# Recognition of an Smr/MutS family protein by a helical minibinder

The target was an Smr/MutS family protein from a Rhodothermales bacterium, possibly just one domain of it. The binder was a three-helix miniprotein of 67 residues.

Target sequence: MTRLSPDAPKSVTDDGRTVSIDVHGCSREEALRLIRQCVVLASARARDRVEVIHGIGGVIEQGLRSALSSGGLSGVTGSVTLSGRTVISLPLSGNPDRRRIGVSDLV

Starting binder: MKSLEDQIFDLLVELNEAFYQGKSLRAIDRRMARLLKRLKKEDPAAYEEYRGGYLEARREMAEEEAA

A model of the two together, with the target as the first chain:
């Protein structure tokens, strides 16, 4: 079933190295689910990073920080959070898939 | 053309990645110092925010090395 709820991501962009997902406005739980799916897809397509736009000081930021610190996102090598966004670093890989990741890939 | 804030954020990501790859941080720290000096002149409030982010990142790295 295609997701049509207000918790869908605002955008997903993919430049072949960084996948950027905007989840501000999503519920905490839906944002975390979307972020996990995005990390899995970004890893499968050999991207370097996932950027998450979540807003400053909110429940999404807190939830993502907790998931990263507890090892709840597998295959992540590190992260940086500042000014309403988090960049999640992925393991180095060889050959990026040229097909772009979009919102429809996260259903 | 990236803003100074975006350049500093990208450099924070580079710093963190270099740390976990076991690479020297010296060149990145020097570039960070230059960019933060410029930000302080252009936007002192943003400077405090981004300097705070950099210092927190280095504190977390020190904690990781001690563990």

All structures and binding effects described here were predicted by computation, not measured.

The site lay mainly on the target's β-strands, where Val80, Leu82 and Val87 offered a hydrophobic patch. The binder covered it with Phe9, Val13 and Asn16 of helix 1 and Tyr50 of helix 3. Nearby, binder Asp6 and Glu17 formed salt bridges with target Arg85 and Arg49, respectively, and binder Glu49 hydrogen-bonded to Ser83 in a target loop. This design was the first running best.

## 1. Ala27Ser, Gly52Ala, Gly53Ala and Glu56Lys

Of these binder positions in helices 2 and 3, only Gly53 reached the target, brushing Leu82. The variant was predicted to weaken binding and was set aside. It had no reliable bound model. An added methyl group at position 53 may have crowded the interface, though no replacement was tested alone.

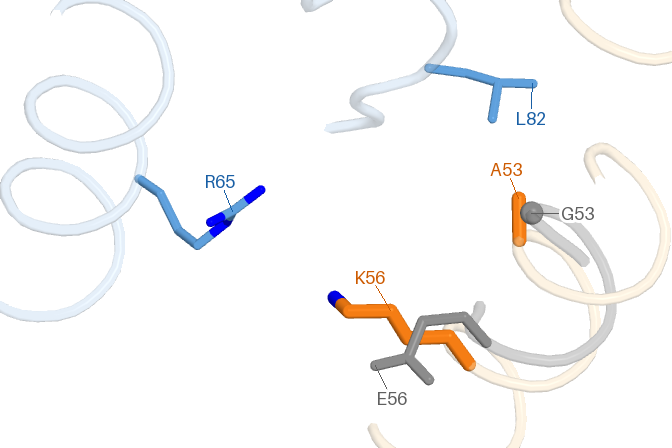
Gly53Ala and Glu56Lys with target Arg65 and Leu82, showing old side chains in gray, new ones in orange and target residues in blue. These views use one predicted model apiece and draw its polar contacts as dashes; the text follows the consensus of the predictions, so the two can differ.

## 2. Phe9Lys and Leu12Glu

In helix 1, Phe9 rested against target Val80, Leu82, Arg85 and Val87, while Leu12 grazed Val80 and Leu82. Replacing both was predicted to be strongly deleterious. No convincing complex emerged, probably because charged groups are costly to bury against hydrophobic side chains.

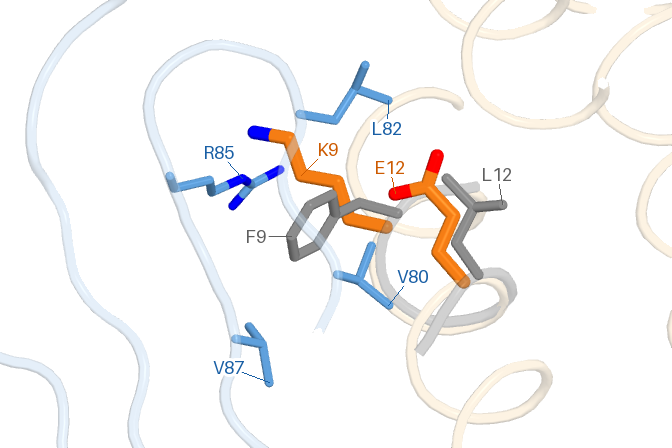
Phe9Lys and Leu12Glu, overlaid on the earlier pose, with target Val80, Leu82, Arg85 and Val87.

## 3. Val13Leu and Gly53Trp

Binder Val13 nestled against target Val80 and Val87, and Gly53 lay just within reach of target Leu82. The pair of replacements was predicted to weaken binding greatly. The binder's placement became uncertain. Both added bulk, suggesting that at least one position lacked room for it.

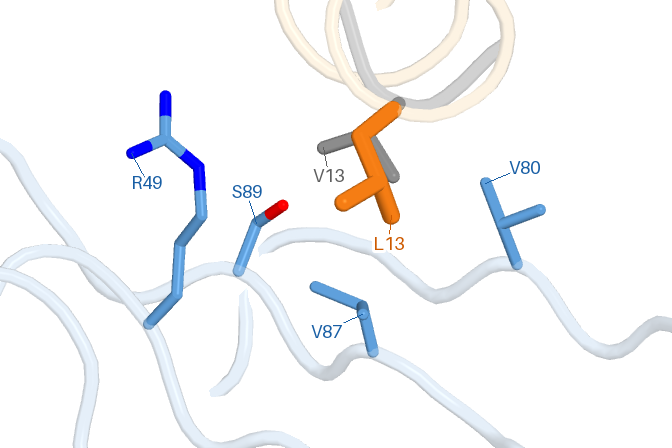
Val13Leu, superimposed on the earlier pose, with target Arg49, Val80, Val87 and Ser89.

## 4. Leu12Phe, Val13Thr, Asn16Leu and Tyr20Glu

Along helix 1, Leu12, Val13 and Asn16 all met target Val80, the first only lightly, and Tyr20 skimmed target Thr77. This combination was predicted to be very harmful. It gave no dependable pose. A hydroxyl at position 13 or a large ring at 12 could have disturbed the hydrophobic packing.

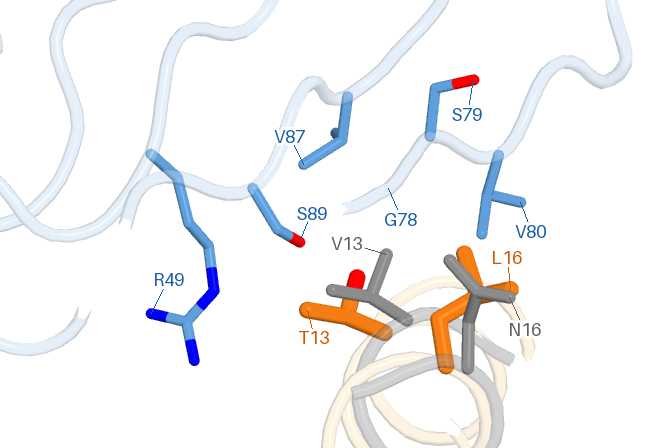
Asn16Leu and Val13Thr, placed on the earlier pose, near target Gly78, Ser79, Val80 and Val87.

## 5. Glu5Asp and Leu12Met

Both helix 1 residues made marginal contacts, Glu5 with target Arg85 and Leu12 with target Val80 and Leu82. Weaker binding was predicted, and the binding geometry was unresolved. Aspartate favors helices less than glutamate, and methionine is more flexible than leucine, so either might have carried a cost.

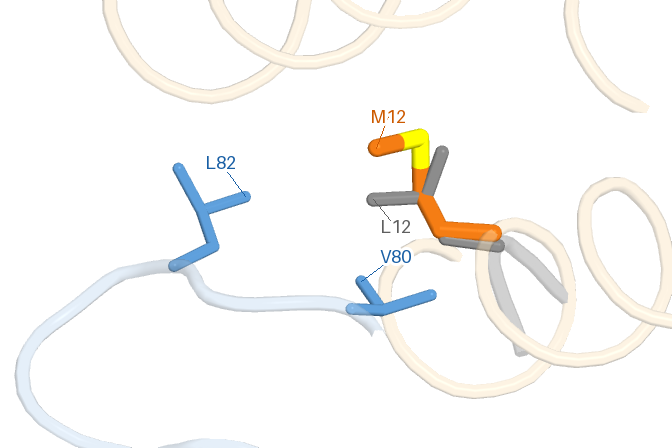
Leu12Met beside target Val80 and Leu82.

## 6. Glu5Ile, Val13Thr, Glu49His and Tyr50Glu

Along with Glu5 near target Arg85 and Val13 on the hydrophobic patch, this variant replaced Glu49 and Tyr50, the partners of target Ser83 and Leu82. It was predicted to be highly deleterious. New contacts could not be assigned with confidence, but both interface helices had plausibly lost useful interactions.

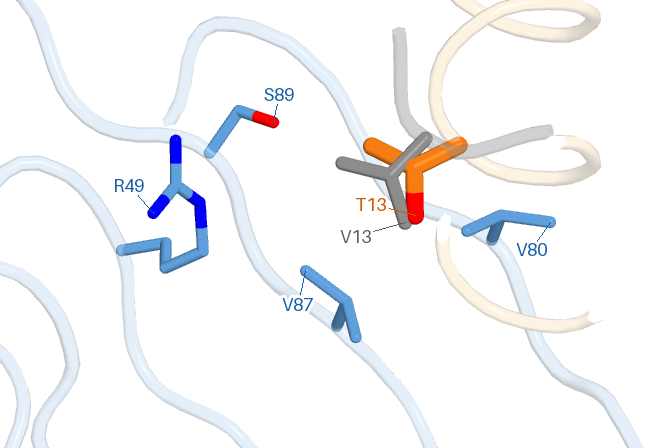
Val13Thr with target Arg49, Val80, Val87 and Ser89.

## 7. Ala27Ser and Leu55Arg

Neither Ala27 in helix 2 nor Leu55 in helix 3 had a persistent partner on the target. The replacements were predicted to be neutral. The new residues likewise stayed clear of the interface, which probably explained their tolerance. The starting design remained the running best.

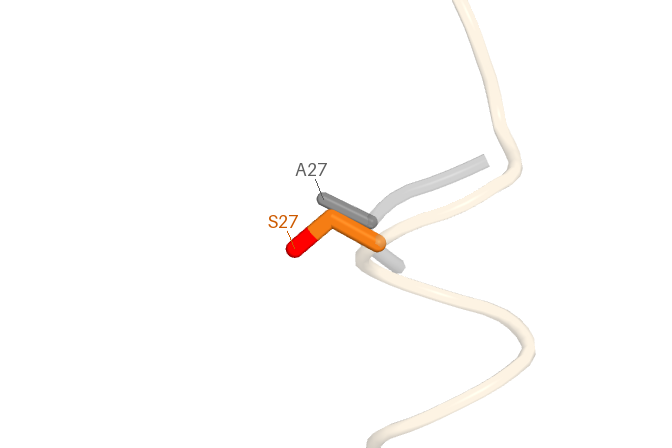
Ala27Ser, with no target residue near enough to draw.

## 8. Gln21Ile and Glu49Pro

Gln21 in helix 1 glanced off target Leu92, and Glu49 in helix 3 hydrogen-bonded to target Ser83. The change was predicted to be harmful, and the binder could not be positioned reliably. Proline lacks glutamate's hydrogen-bonding side chain and tends to distort helices, making it the likelier cause.

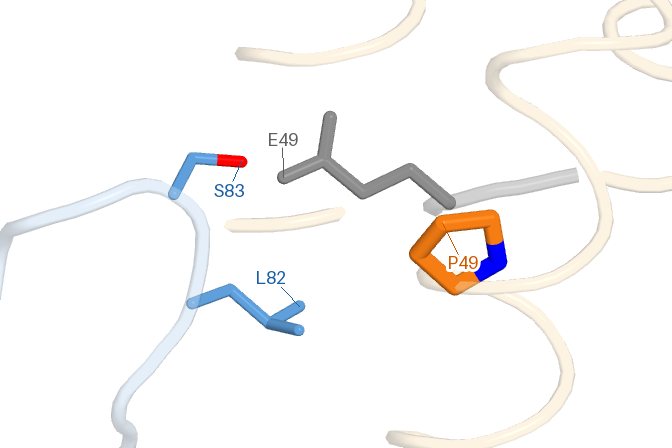
Glu49Pro near target Leu82 and Ser83.

## 9. Leu12Ile and Tyr20His

Binder Leu12 had only fringe contact with target Val80 and Leu82, as did Tyr20 with target Thr77. Together the replacements were predicted to strengthen binding, and both entered the running best.

Ile12 now packed against target Val80, whereas His20 still only brushed Thr77. Binder Val13 also gained contact with target Arg49. Isoleucine branches next to the backbone and may have fitted Val80 better than the other side chains tried at this position, although a contribution from His20 could not be excluded.

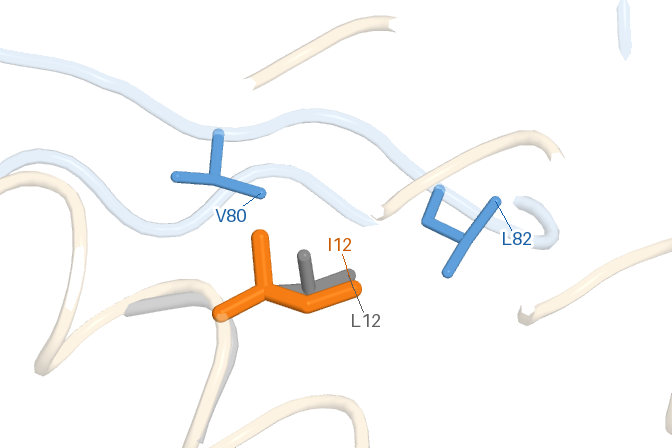
Leu12Ile beside target Val80 and Leu82.

## 10. Ile12Pro and Glu56Asp

Binder Ile12 sat against target Val80, while Glu56 had no lasting target contact. Binding was predicted to weaken sharply. There was no trustworthy model of the complex, but proline in the middle of helix 1 probably disrupted the main binding helix.

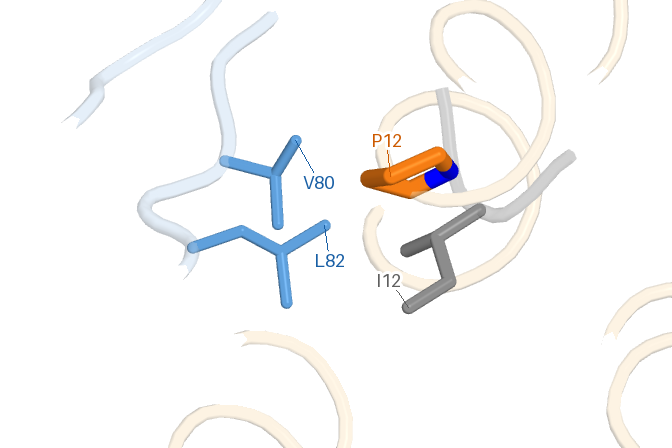
Ile12Pro with target Val80 and Leu82.

## 11. Asn16Val and Ala57Tyr

Asn16 in helix 1 leaned on target Val80, and Ala57 in helix 3 made no consistent contact. The variant was predicted to be beneficial and became the running best.

Val16 kept the Val80 contact with a wholly nonpolar side chain. Tyr57 also reached Val80 and hydrogen-bonded to the backbone of target Thr81. Better hydrophobic matching and the longer reach from helix 3 were both plausible sources of the gain.

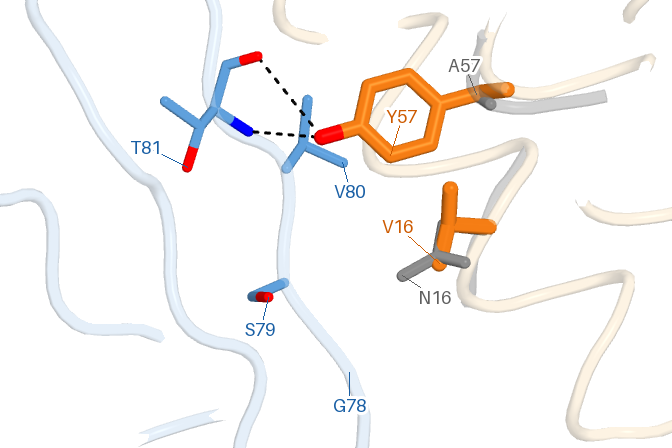
Asn16Val and Ala57Tyr with target Gly78, Ser79, Val80 and Thr81.

## 12. Val16Thr and His20Tyr

Binder Val16 adjoined target Val80, and His20, here returned to tyrosine, lightly touched target Thr77. The predicted effect was severely deleterious, with no well-defined pose. Threonine resembles valine in shape, so its hydroxyl may have been unwelcome beside Val80. Alternatively, His20 may have mattered more than its slight contact suggested.

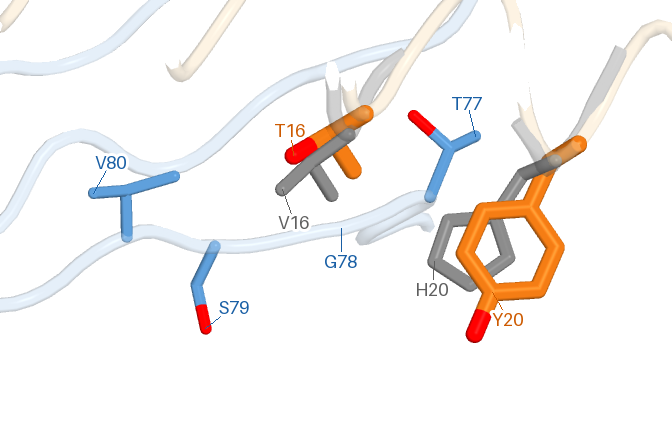
His20Tyr and Val16Thr, overlaid on the earlier pose, along target Thr77 to Val80.

## 13. Met1His, Ala27Gly, Asp43Ser and Glu60Met

Binder Met1 and Asp43 lay in loops, Ala27 in helix 2 and Glu60 in helix 3, none in regular contact with the target. The set was predicted to be helpful, and all four replacements were carried forward. The new residues did not engage the target either, so the contacts left this gain unexplained.

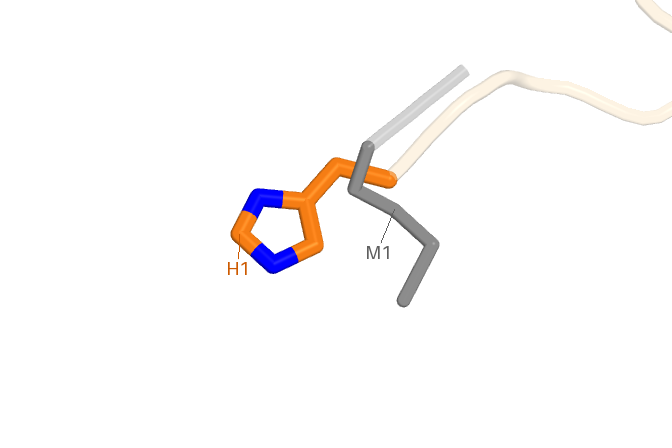
Met1His, with no target residue within drawing distance.

## 14. Lys23Arg, Ala46Ser, Tyr57His and Glu65Ala

Among loop residue Lys23 and these three helix 3 residues, only Tyr57 engaged the target, at Val80 and Thr81. The variant was predicted to leave binding about the same and was not adopted.

His57 packed against both target residues and retained the hydrogen bond to the Thr81 backbone, while binder Glu56 gained a salt bridge to target Arg65. Another hydrogen-bonding aromatic ring thus seemed able to stand in for tyrosine.

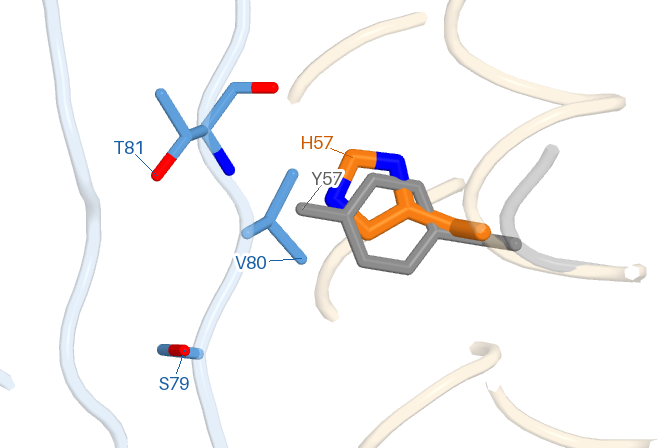
Tyr57His with target Ser79, Val80 and Thr81.

## 15. Glu17Gln and Tyr57Gln

Binder Glu17 paired with target Arg49 and both packed against and hydrogen-bonded to target Ser89. Tyr57 bridged target Val80 and Thr81. The two glutamines were predicted to weaken binding substantially.

Gln17 merely grazed Ser89, and Gln57 scarcely reached Val80. The salt bridge and hydrogen bonds were gone, suggesting that a neutral amide substituted poorly for the charge, the ring or both.

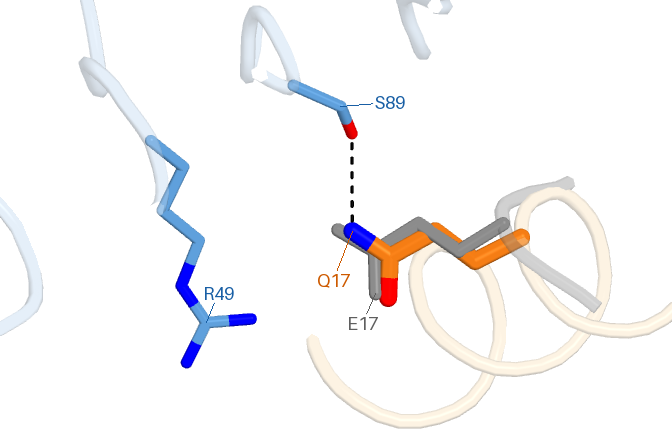
Glu17Gln with target Arg49 and Ser89.

## 16. Val13Gly and Glu49Leu

Binder Val13 fitted against target Val80 and Val87, and Glu49 hydrogen-bonded to target Ser83. This variant was predicted to be very harmful and was discarded.

The binder adopted a different pose, with Gly13 faintly touching target Ser74 and Gly75, and Leu49 lying against target Gln37 and Leu41. Losing valine probably left a gap in the original interface, while the new leucine may have favored another surface.

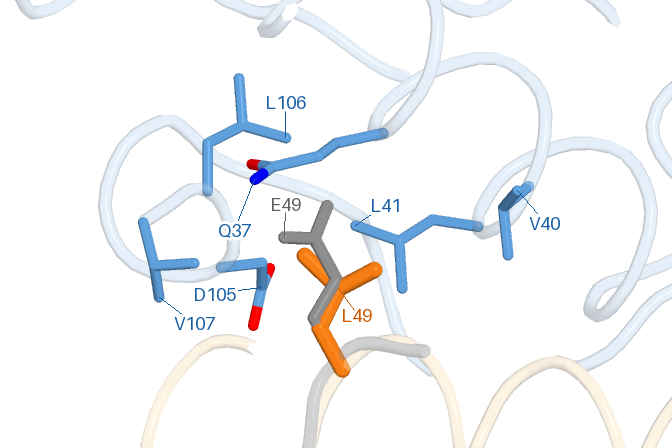
Glu49Leu, with the old binder superimposed on the new pose, near target Gln37, Val40 and Leu41.

## What the target favored

The best design overall was variant 13, predicted to bind far better than the start. It combined Leu12Ile, Tyr20His, Asn16Val, Ala57Tyr, Met1His, Ala27Gly, Asp43Ser and Glu60Met.

Final binder: HKSLEDQIFDLIVELVEAFHQGKSLRGIDRRMARLLKRLKKESPAAYEEYRGGYLEYRRMMAEEEAA

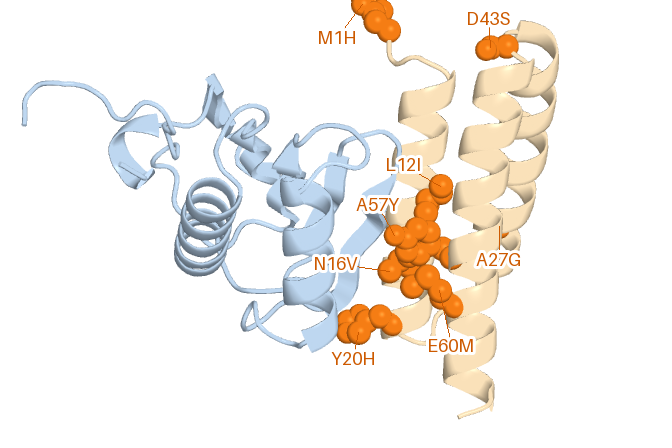
The final complex, with the target pale blue, the binder pale orange and side chains that differ from the start as orange spheres.

The predictions favored close nonpolar coverage of target Val80, Leu82 and Val87, using aromatic rings at binder positions 9 and 50 and β-branched hydrophobic side chains at 12, 13 and 16. At 57 they favored a ring, tyrosine or histidine, that could also hydrogen-bond to the backbone of target Thr81. Around this core, the best design kept acidic residues at 6 and 17 opposite target Arg85 and Arg49, and a hydrogen-bonding side chain at 49 opposite target Ser83.

Because replacements always came in groups, preferences at single positions remained inferences. Within that limit, the predictions argued against charges or threonine hydroxyls facing the hydrophobic patch, a larger or smaller residue at 13, added bulk at 53, loss of the charge at 17 or the ring at 57, and proline in either interface helix.